# Swapping side chains on a minibinder for YbeY

The target is the endoribonuclease YbeY from Candidatus Magasanikbacteria.

Target sequence: MSYNIYQSVRYVKLSKKYIESVIETVMVDLKKKNKEISVHLVGDKKMKTMNRIYRKINKTTDVIAFAVQEGRVFDEADLGDIFINVNQVERQAKKQSIPYKEEFARVLIHGILHLNGYDHATEKEEKKMFGIQEKILEKI

Starting binder: MPKTVDEAAEELIAALRRSPDDRDPAVRRARDAFRRAFARETGERPLDVTRAGARAGQRLFFRMLQLQRGDVRVFIRDRR

Folding the sequences together gives this model.
């Protein structure tokens, strides 16, 4: 199992070991030990700019995932990249009165599920994906 | 005079549609213009300041290239 963690914000309130443990738990649960992902810890400014470029929406969000489609690249191990807005995740955790670690893990799991082909475009897909997401979160 | 990040992104997308090749001089020029405009808007240092930062910036550019080739899907969560 291979992963890269990039940080474009000066300070993150989570240890690298914690973030790595979340990635490992998810990838083991999904039986994707031979795959590679990249996680980018970013802030509001970068995420807002990215959301505008890719969605034409001038607002921040908590996560953007670039999922490599199966058989479309020469590196079959590469599942893609996840960009997590640590500022937005903190606000979401505060609003919900839950630990920052929990909300961060939920958002990261959500992104990793997208890289593994899960979606929530229909109600049925949404229930399945979020069910798996919350089951994995219990193991964190 | 300086291009906005939106203008630079559109020019990069157009260059990639003509030649999805990161060695193409027109693609490289559009990438560099996009990188500069992105840094201006976000207040971030250029994405190639450190080895780790250079790799992160390269992945963002490659994901734009791959998106134009149909090799990736983008998932963005809308918050309400």
């Amino acid at each position: 199992m291979s992963y890269n963690i990039y940080q474009s914000v000066r300070y993150v309130k989570l240890s690298k070991k914690y973030i790595e443990s979340v990635i490992e738990t998810v990838m083991v649960d999904l039986k994707k030990k031979n795959k590679e992902i990249s996680v980018h810890l970013v802030g509001d400014k970068k995420m807002k700019t990215m959301n505008r470029i890719y969605r034409k929406i001038n607002k921040t969000t908590d996560v953007i995932a670039f999922a490599v489609q199966e058989g479309r690249v020469f590196d079959e191990a590469d599942l893609g990249d996840i960009f997590i807005n640590v500022n937005q995740v903190e606000r979401q955790a505060k609003k919900q009165s839950i630990p920052y670690k929990e909300e961060f893990a939920r958002v990261l799991i959500h992104g990793i599920l997208h890289l593994n082909g899960y979606d929530h475009a229909t109600e049925k897909e949404e229930k399945k994906m979020f069910g798996i997401q919350e089951k994995i979160l219990e193991k964190i | 005079m300086p291009k906005t990040v939106d203008e630079a992104a559109e020019e990069l997308i157009a260059a990639l549609r003509r030649s999805p090749d990161d060695r193409d001089p027109a693609v490289r020029r559009a990438r560099d213009a996009f990188r500069r405009a992105f840094a201006r808007e976000t207040g971030e240092r250029p994405l190639d300041v450190t080895r780790a930062g250079a790799r992160a910036g390269q992945r963002l550019f490659f994901r734009m290239l791959q998106l134009q080739r149909g090799d990736v899907r983008v998932f963005i969560r809308d918050r309400r």

Every structure and outcome here is a computed prediction, with no binding measurement behind it.

## The third helix and the loop after the strand

The first step swaps binder leucine 67 to phenylalanine, and the calculation has no preference. Both side chains rest against target Tyr54, so the aromatic ring finds no new partner. The starting design remains the parent.

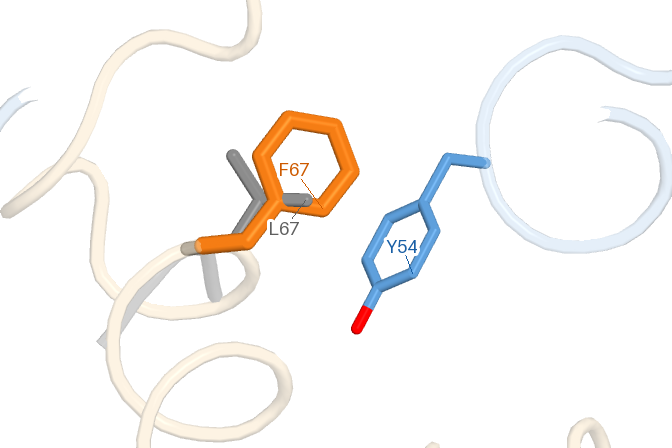
Leucine 67 to phenylalanine beside target Tyr54, with the old side chain gray, the new one orange and target residues blue. Throughout, dashed lines are the polar contacts of just the one model drawn; the text follows the consensus of the predictions, so the two can differ.

Aspartate 6 to lysine, together with arginine 77 to alanine, is disfavored by the calculation. In the parent, binder Asp6 forms a salt bridge with target Arg52, while binder Arg77 pairs with target Asp62 and lies along Val63 and His110. The variant cannot be placed reliably. Reversing one charge or deleting the other could each be responsible.

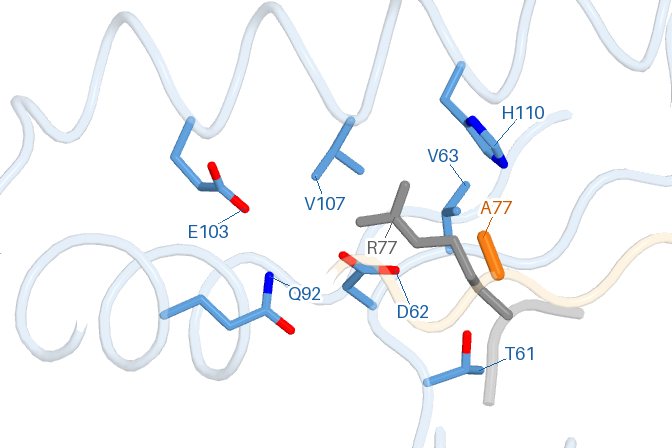
Arginine 77 to alanine, with target residues including Asp62, Val63, Glu103 and His110.

Swapping arginine 79 to glutamate makes little difference to the calculation. The arginine hydrogen-bonds to target Gln92, whereas the glutamate has no lasting partner. That bond appears dispensable, and the parent stays.

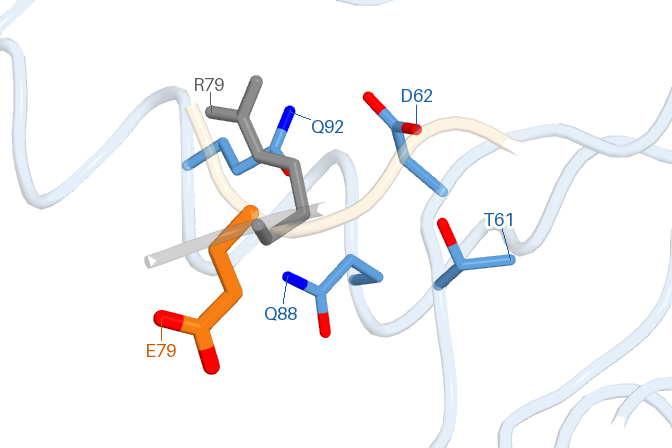
Arginine 79 to glutamate, with target Thr61, Asp62, Gln88 and Gln92.

The calculation strongly disfavors leucine 60 to lysine combined with isoleucine 76 to aspartate. Binder Leu60 sits against target Met50, and binder Ile76 against target Arg55, Thr61 and Ile64. With both charged, no dependable complex emerges. Burying a charge among nonpolar atoms is costly, which may apply at either site.

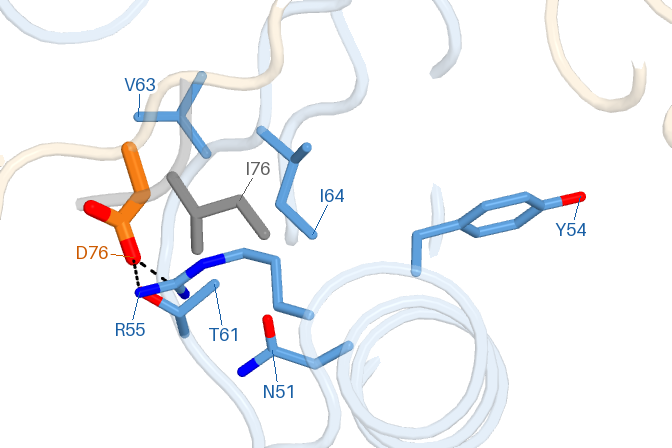
Isoleucine 76 to aspartate, with target residues including Arg55, Thr61 and Ile64.

On its own, methionine 64 to glutamate is strongly disfavored. The methionine lies against target Tyr54, and with glutamate there the binder's placement becomes uncertain. The likely reason is that a carboxylate gives up water to approach the ring and gains no opposite charge in return.

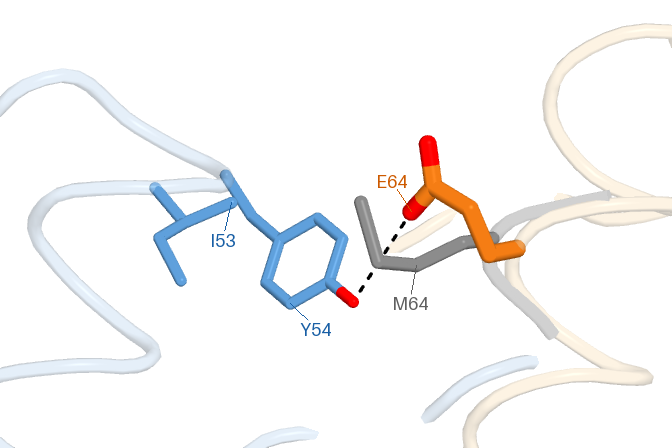
Methionine 64 to glutamate, with target Ile53 and Tyr54.

## The loops around the third helix and strand

Glutamate 44 to aspartate, paired with aspartate 78 to glutamate, is neither favored nor disfavored. The shorter acid at binder position 44 keeps the salt bridge to target Lys46. Position 78 trades a glancing contact with target Arg55 and Thr61 for one with Ile57. Neither swap is kept.

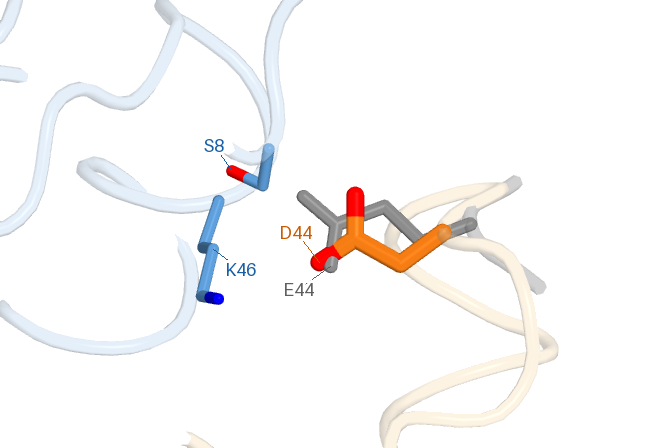
Glutamate 44 to aspartate, with target Ser8 and Lys46.

Aspartate 71 to glutamate is favored by the calculation and gives a new parent. Either residue makes a backbone hydrogen bond with target Gln69 and leans on target Arg72 and Val73. The longer acid might fit more comfortably near the arginine, but the unchanged partners do not explain the gain.

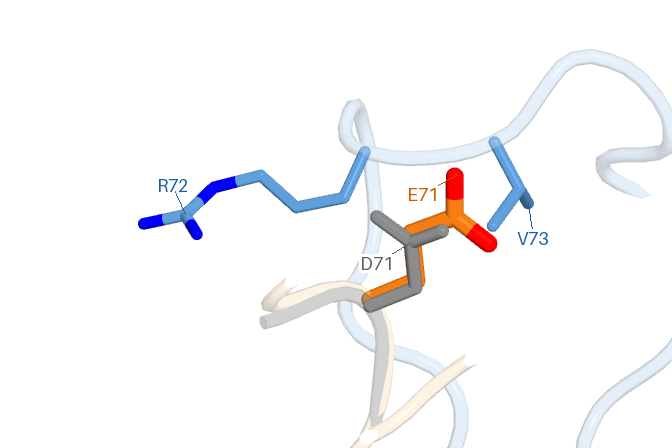
Aspartate 71 to glutamate, with target Arg72 and Val73.

With proline 46 to aspartate and glutamine 58 to arginine, the calculation sees essentially no change. Neither binder position engages the target consistently, before or after, so the added charges have no evident partner there. The parent is retained.

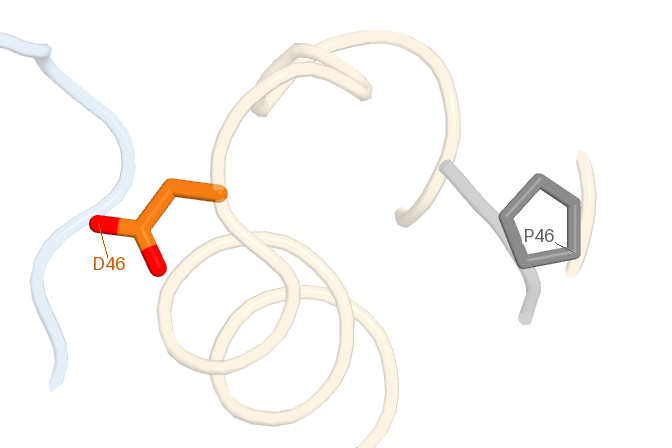
Proline 46 to aspartate, with the old binder overlaid on the new pose and no target residue near enough to draw.

Next come glutamate 44 to alanine and isoleucine 76 to methionine, a pair the calculation disfavors. Alanine gives up the salt bridge to target Lys46. Methionine keeps the isoleucine's neighbors and reaches target Ile57, but loses a backbone hydrogen bond to target Arg55. Binder Asp78, which pairs with that arginine in this parent, also lets go. Binder Arg77 gains a salt bridge to target Glu103, apparently too little to compensate.

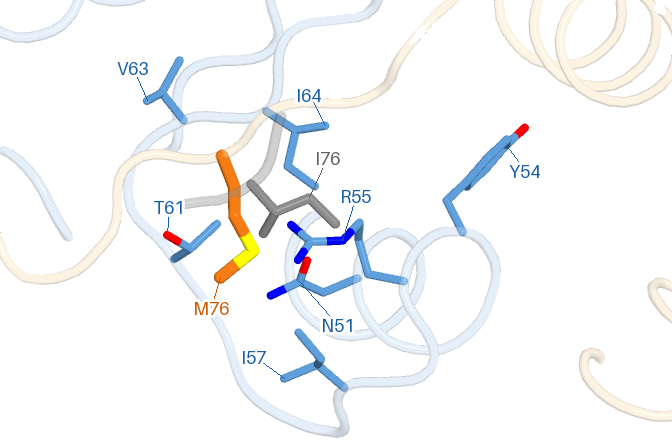
Isoleucine 76 to methionine, with target residues including Arg55, Ile57, Thr61 and Ile64.

## The helical face and position 78

Phenylalanine 34 to glutamine is disfavored by the calculation. The ring rests on target Ile53, which the glutamine only grazes. Farther away, binder Arg59 loses target His40 and binder Asp78 loses target Arg55. The exposed isoleucine seems to want a broad nonpolar cover, and the ring may also support the binder's own fold.

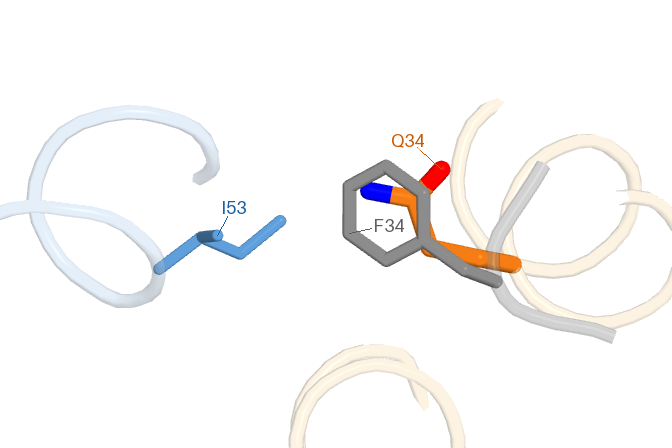
Phenylalanine 34 to glutamine, with target Ile53.

The calculation disfavors alanine 52 to proline with aspartate 78 to alanine. Binder position 52 shifts from brushing target Tyr6 to brushing target Asp78. Binder Ala78 cannot keep the salt bridge to target Arg55, and neighboring Arg77 loses a backbone hydrogen bond to target Thr61. Proline might also strain the third helix, so the cause stays open.

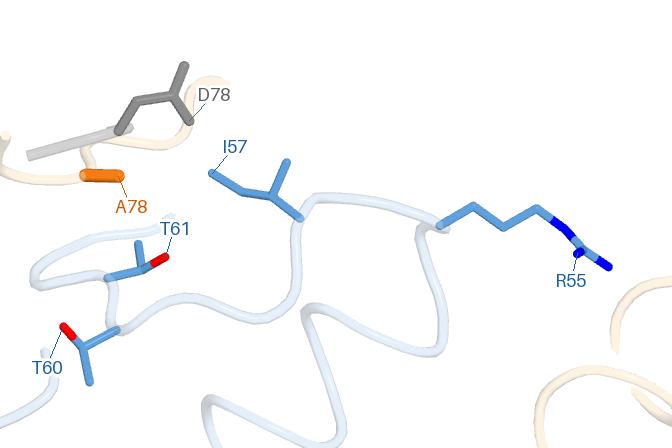
Aspartate 78 to alanine, with target Arg55, Ile57, Thr60 and Thr61.

Isoleucine 13 to arginine, made with aspartate 78 to glutamate, is strongly favored, and both swaps enter the parent. The isoleucine has no regular contact, but the longer arginine hydrogen-bonds to the backbone of target Ile53. Binder Leu60 also gains a backbone hydrogen bond to target Tyr54.

At the other site, binder Glu78 leaves target Arg55 and just skims His120, while binder Arg77 loses its backbone bonds to target Thr61 and Val63. The Arg55 salt bridge is therefore not essential. Since Glu78 appeared earlier in a neutral pair, Arg13 is the more plausible source of the gain, though it is never tested alone.

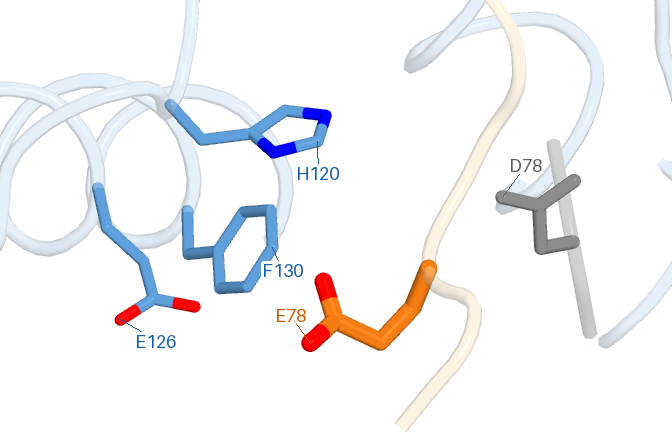
Aspartate 78 to glutamate, with the old binder overlaid on the new pose and target His120, Glu126 and Phe130.

Leucine 47 to methionine plus alanine 52 to tyrosine is disfavored. Binder position 47 stays clear of the target either way. In this parent Ala52 nestles against target Tyr6, a contact the tyrosine fails to keep, perhaps because it is too bulky. Binder Glu41 also sits less closely against target Thr49.

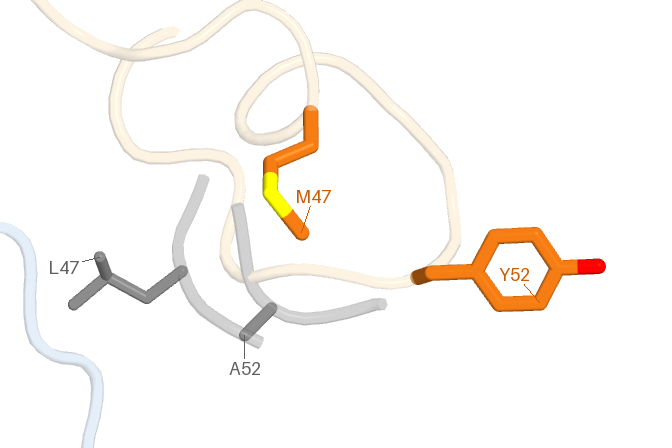
Alanine 52 to tyrosine and leucine 47 to methionine, with the old binder overlaid on the new pose and no target residue near enough to draw.

## Along the target helix from Lys45 to Tyr54

Glutamate 41 to glutamine with leucine 60 to glutamine is strongly disfavored by the calculation. Binder Glu41 hydrogen-bonds to target Lys45 and Thr49 and forms a salt bridge with Arg52. Binder Leu60 now fits among target Met50, Tyr54 and Phe83. The variant has no trustworthy placement, which could reflect the lost charge, the polar group in a greasy pocket, or both.

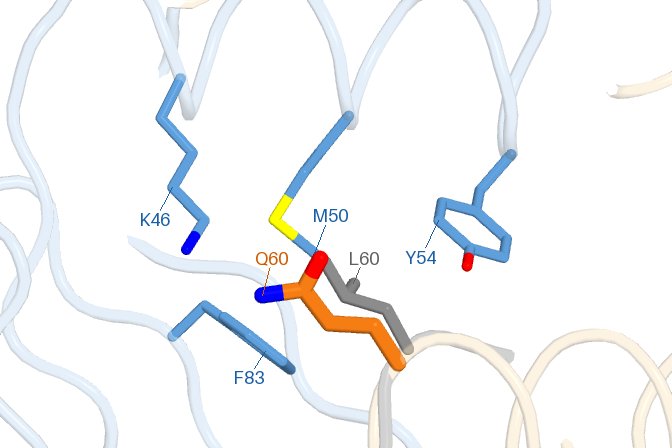
Leucine 60 to glutamine, with target Lys46, Met50, Tyr54 and Phe83.

Glutamate 41 to glutamine returns, this time with leucine 47 to lysine, and the calculation strongly disfavors the pair. The binder shifts, leaving Gln41 against target Ile53 without the glutamate's polar bonds. Binder Val5 and Asp6 lose their close fit to the same target helix, despite some new contacts elsewhere. Position 47 touches the target in neither form, so the missing acid is the likelier cause, although lysine could disturb the binder itself.

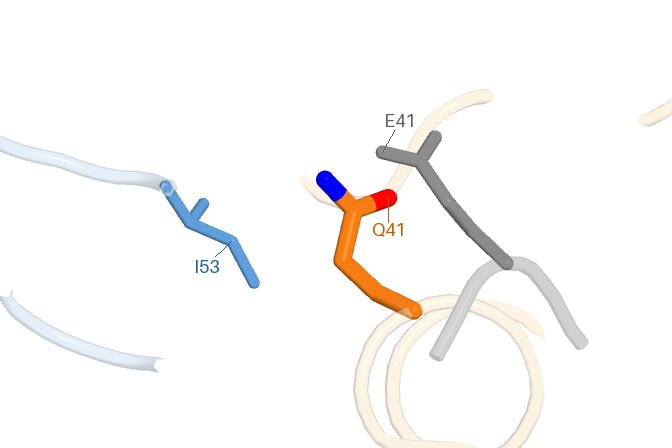
Glutamate 41 to glutamine, with the old binder overlaid on the new pose and target Ile53.

## The helices and the ends of the strand

Valine 5 to isoleucine alongside glutamate 71 to glycine is strongly disfavored. Binder Ile5 meets target Thr49 and Ile53 just as valine does, though binder Glu41 loses its hydrogen bond to that threonine. Glycine keeps the backbone bond to target Gln69 but has no side chain to lay against Arg72 and Val73. That loss, added loop flexibility or crowding at position 5 could all contribute.

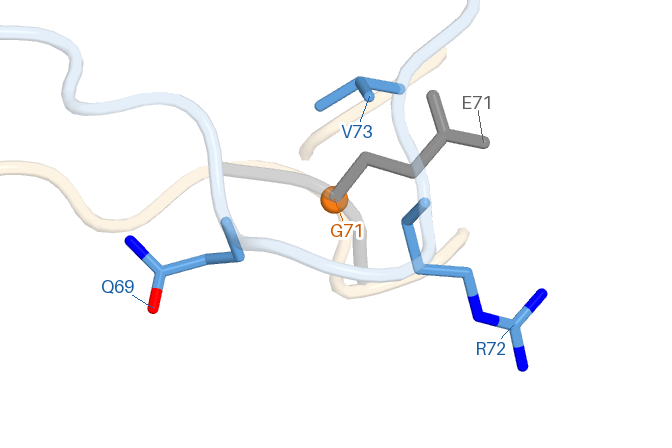
Glutamate 71 to glycine, with target Gln69, Arg72 and Val73.

The calculation disfavors phenylalanine 62 to glutamate. Neither residue holds a target contact, so direct interactions do not account for this. Binder Arg63 slips off target Gly80, and binder Glu41 loses its backbone bond to target Lys45. The new acid may unsettle the helix or be repelled by nearby target Asp78.

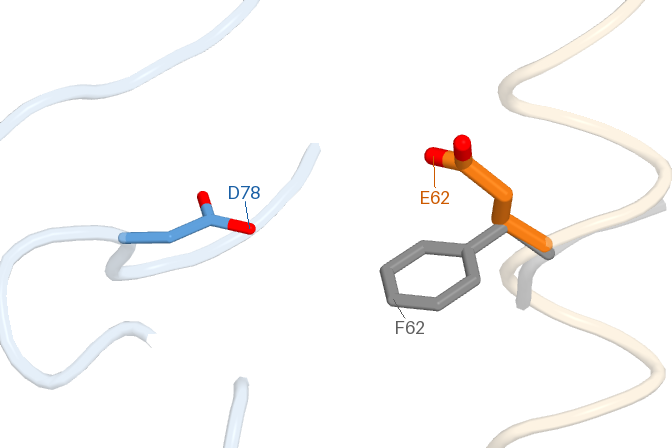
Phenylalanine 62 to glutamate, with target Asp78.

Threonine 42 to valine with isoleucine 76 to valine is favored by the calculation, and both are carried forward. Binder Val42 keeps the threonine's contacts with target Lys46 and Thr49, replacing a hydroxyl with a methyl that may suit their carbon atoms better. Binder Val76 stays against target Arg55 and adds a backbone hydrogen bond to His120, while binder Glu78 gains a hydrogen bond to target Thr61. The smaller residue may let the loop settle, but the two swaps cannot be separated.

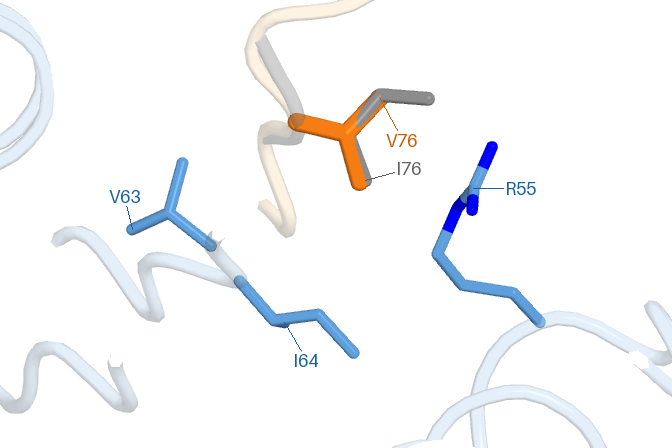
Isoleucine 76 to valine, with target Arg55, Val63 and Ile64.

## What the target wants

The best design overall carries Arg13, Val42, Glu71, Val76 and Glu78. The calculation strongly favors it over the start and is confident in its interface.

Final binder: MPKTVDEAAEELRAALRRSPDDRDPAVRRARDAFRRAFAREVGERPLDVTRAGARAGQRLFFRMLQLQRGEVRVFVRERR

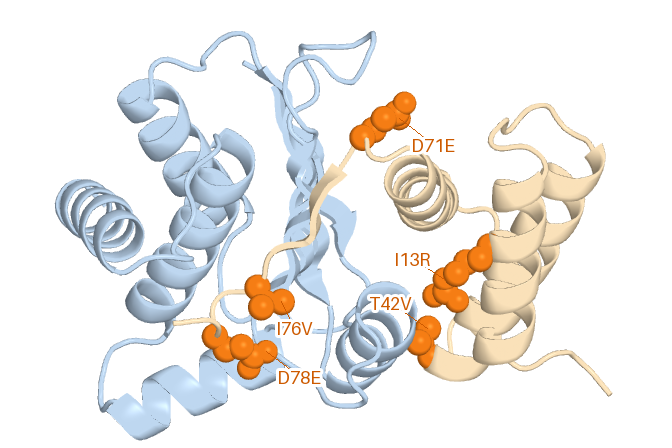
The final complex, with the target pale blue, the binder pale orange and side chains that differ from the start as orange spheres.

The predictions favor nonpolar cover over target Met50, Ile53 and Tyr54, supplied by binder Val5, Ala9, Phe34, Phe38, Leu60, Met64 and Leu67. Single swaps support this most directly at positions 34 and 64. Around that patch, they favor binder acids at 6, 41 and 44 facing target Arg52 and Lys46, valine at 42, and Arg13 reaching the backbone of target Ile53, although this evidence comes from paired swaps.

Binder residues 71 to 75 run along target Ala65 to Gln69 through backbone hydrogen bonds, with glutamate preferred at 71. Beyond them, the favored designs keep a branched nonpolar residue at 76 and Arg77 beside target Asp62. Binder Arg59 and Arg63 pair with target Asp78 and Asp81 in the model, but are never swapped.

The predictions argue against polar or charged groups in the nonpolar patch, and against an acid at binder position 62. More tentatively, they discourage neutralizing Glu41, placing glycine at 71, or replacing Ala52 with proline or tyrosine. Binder positions 46, 58 and 79 appear tolerant of the charges tried.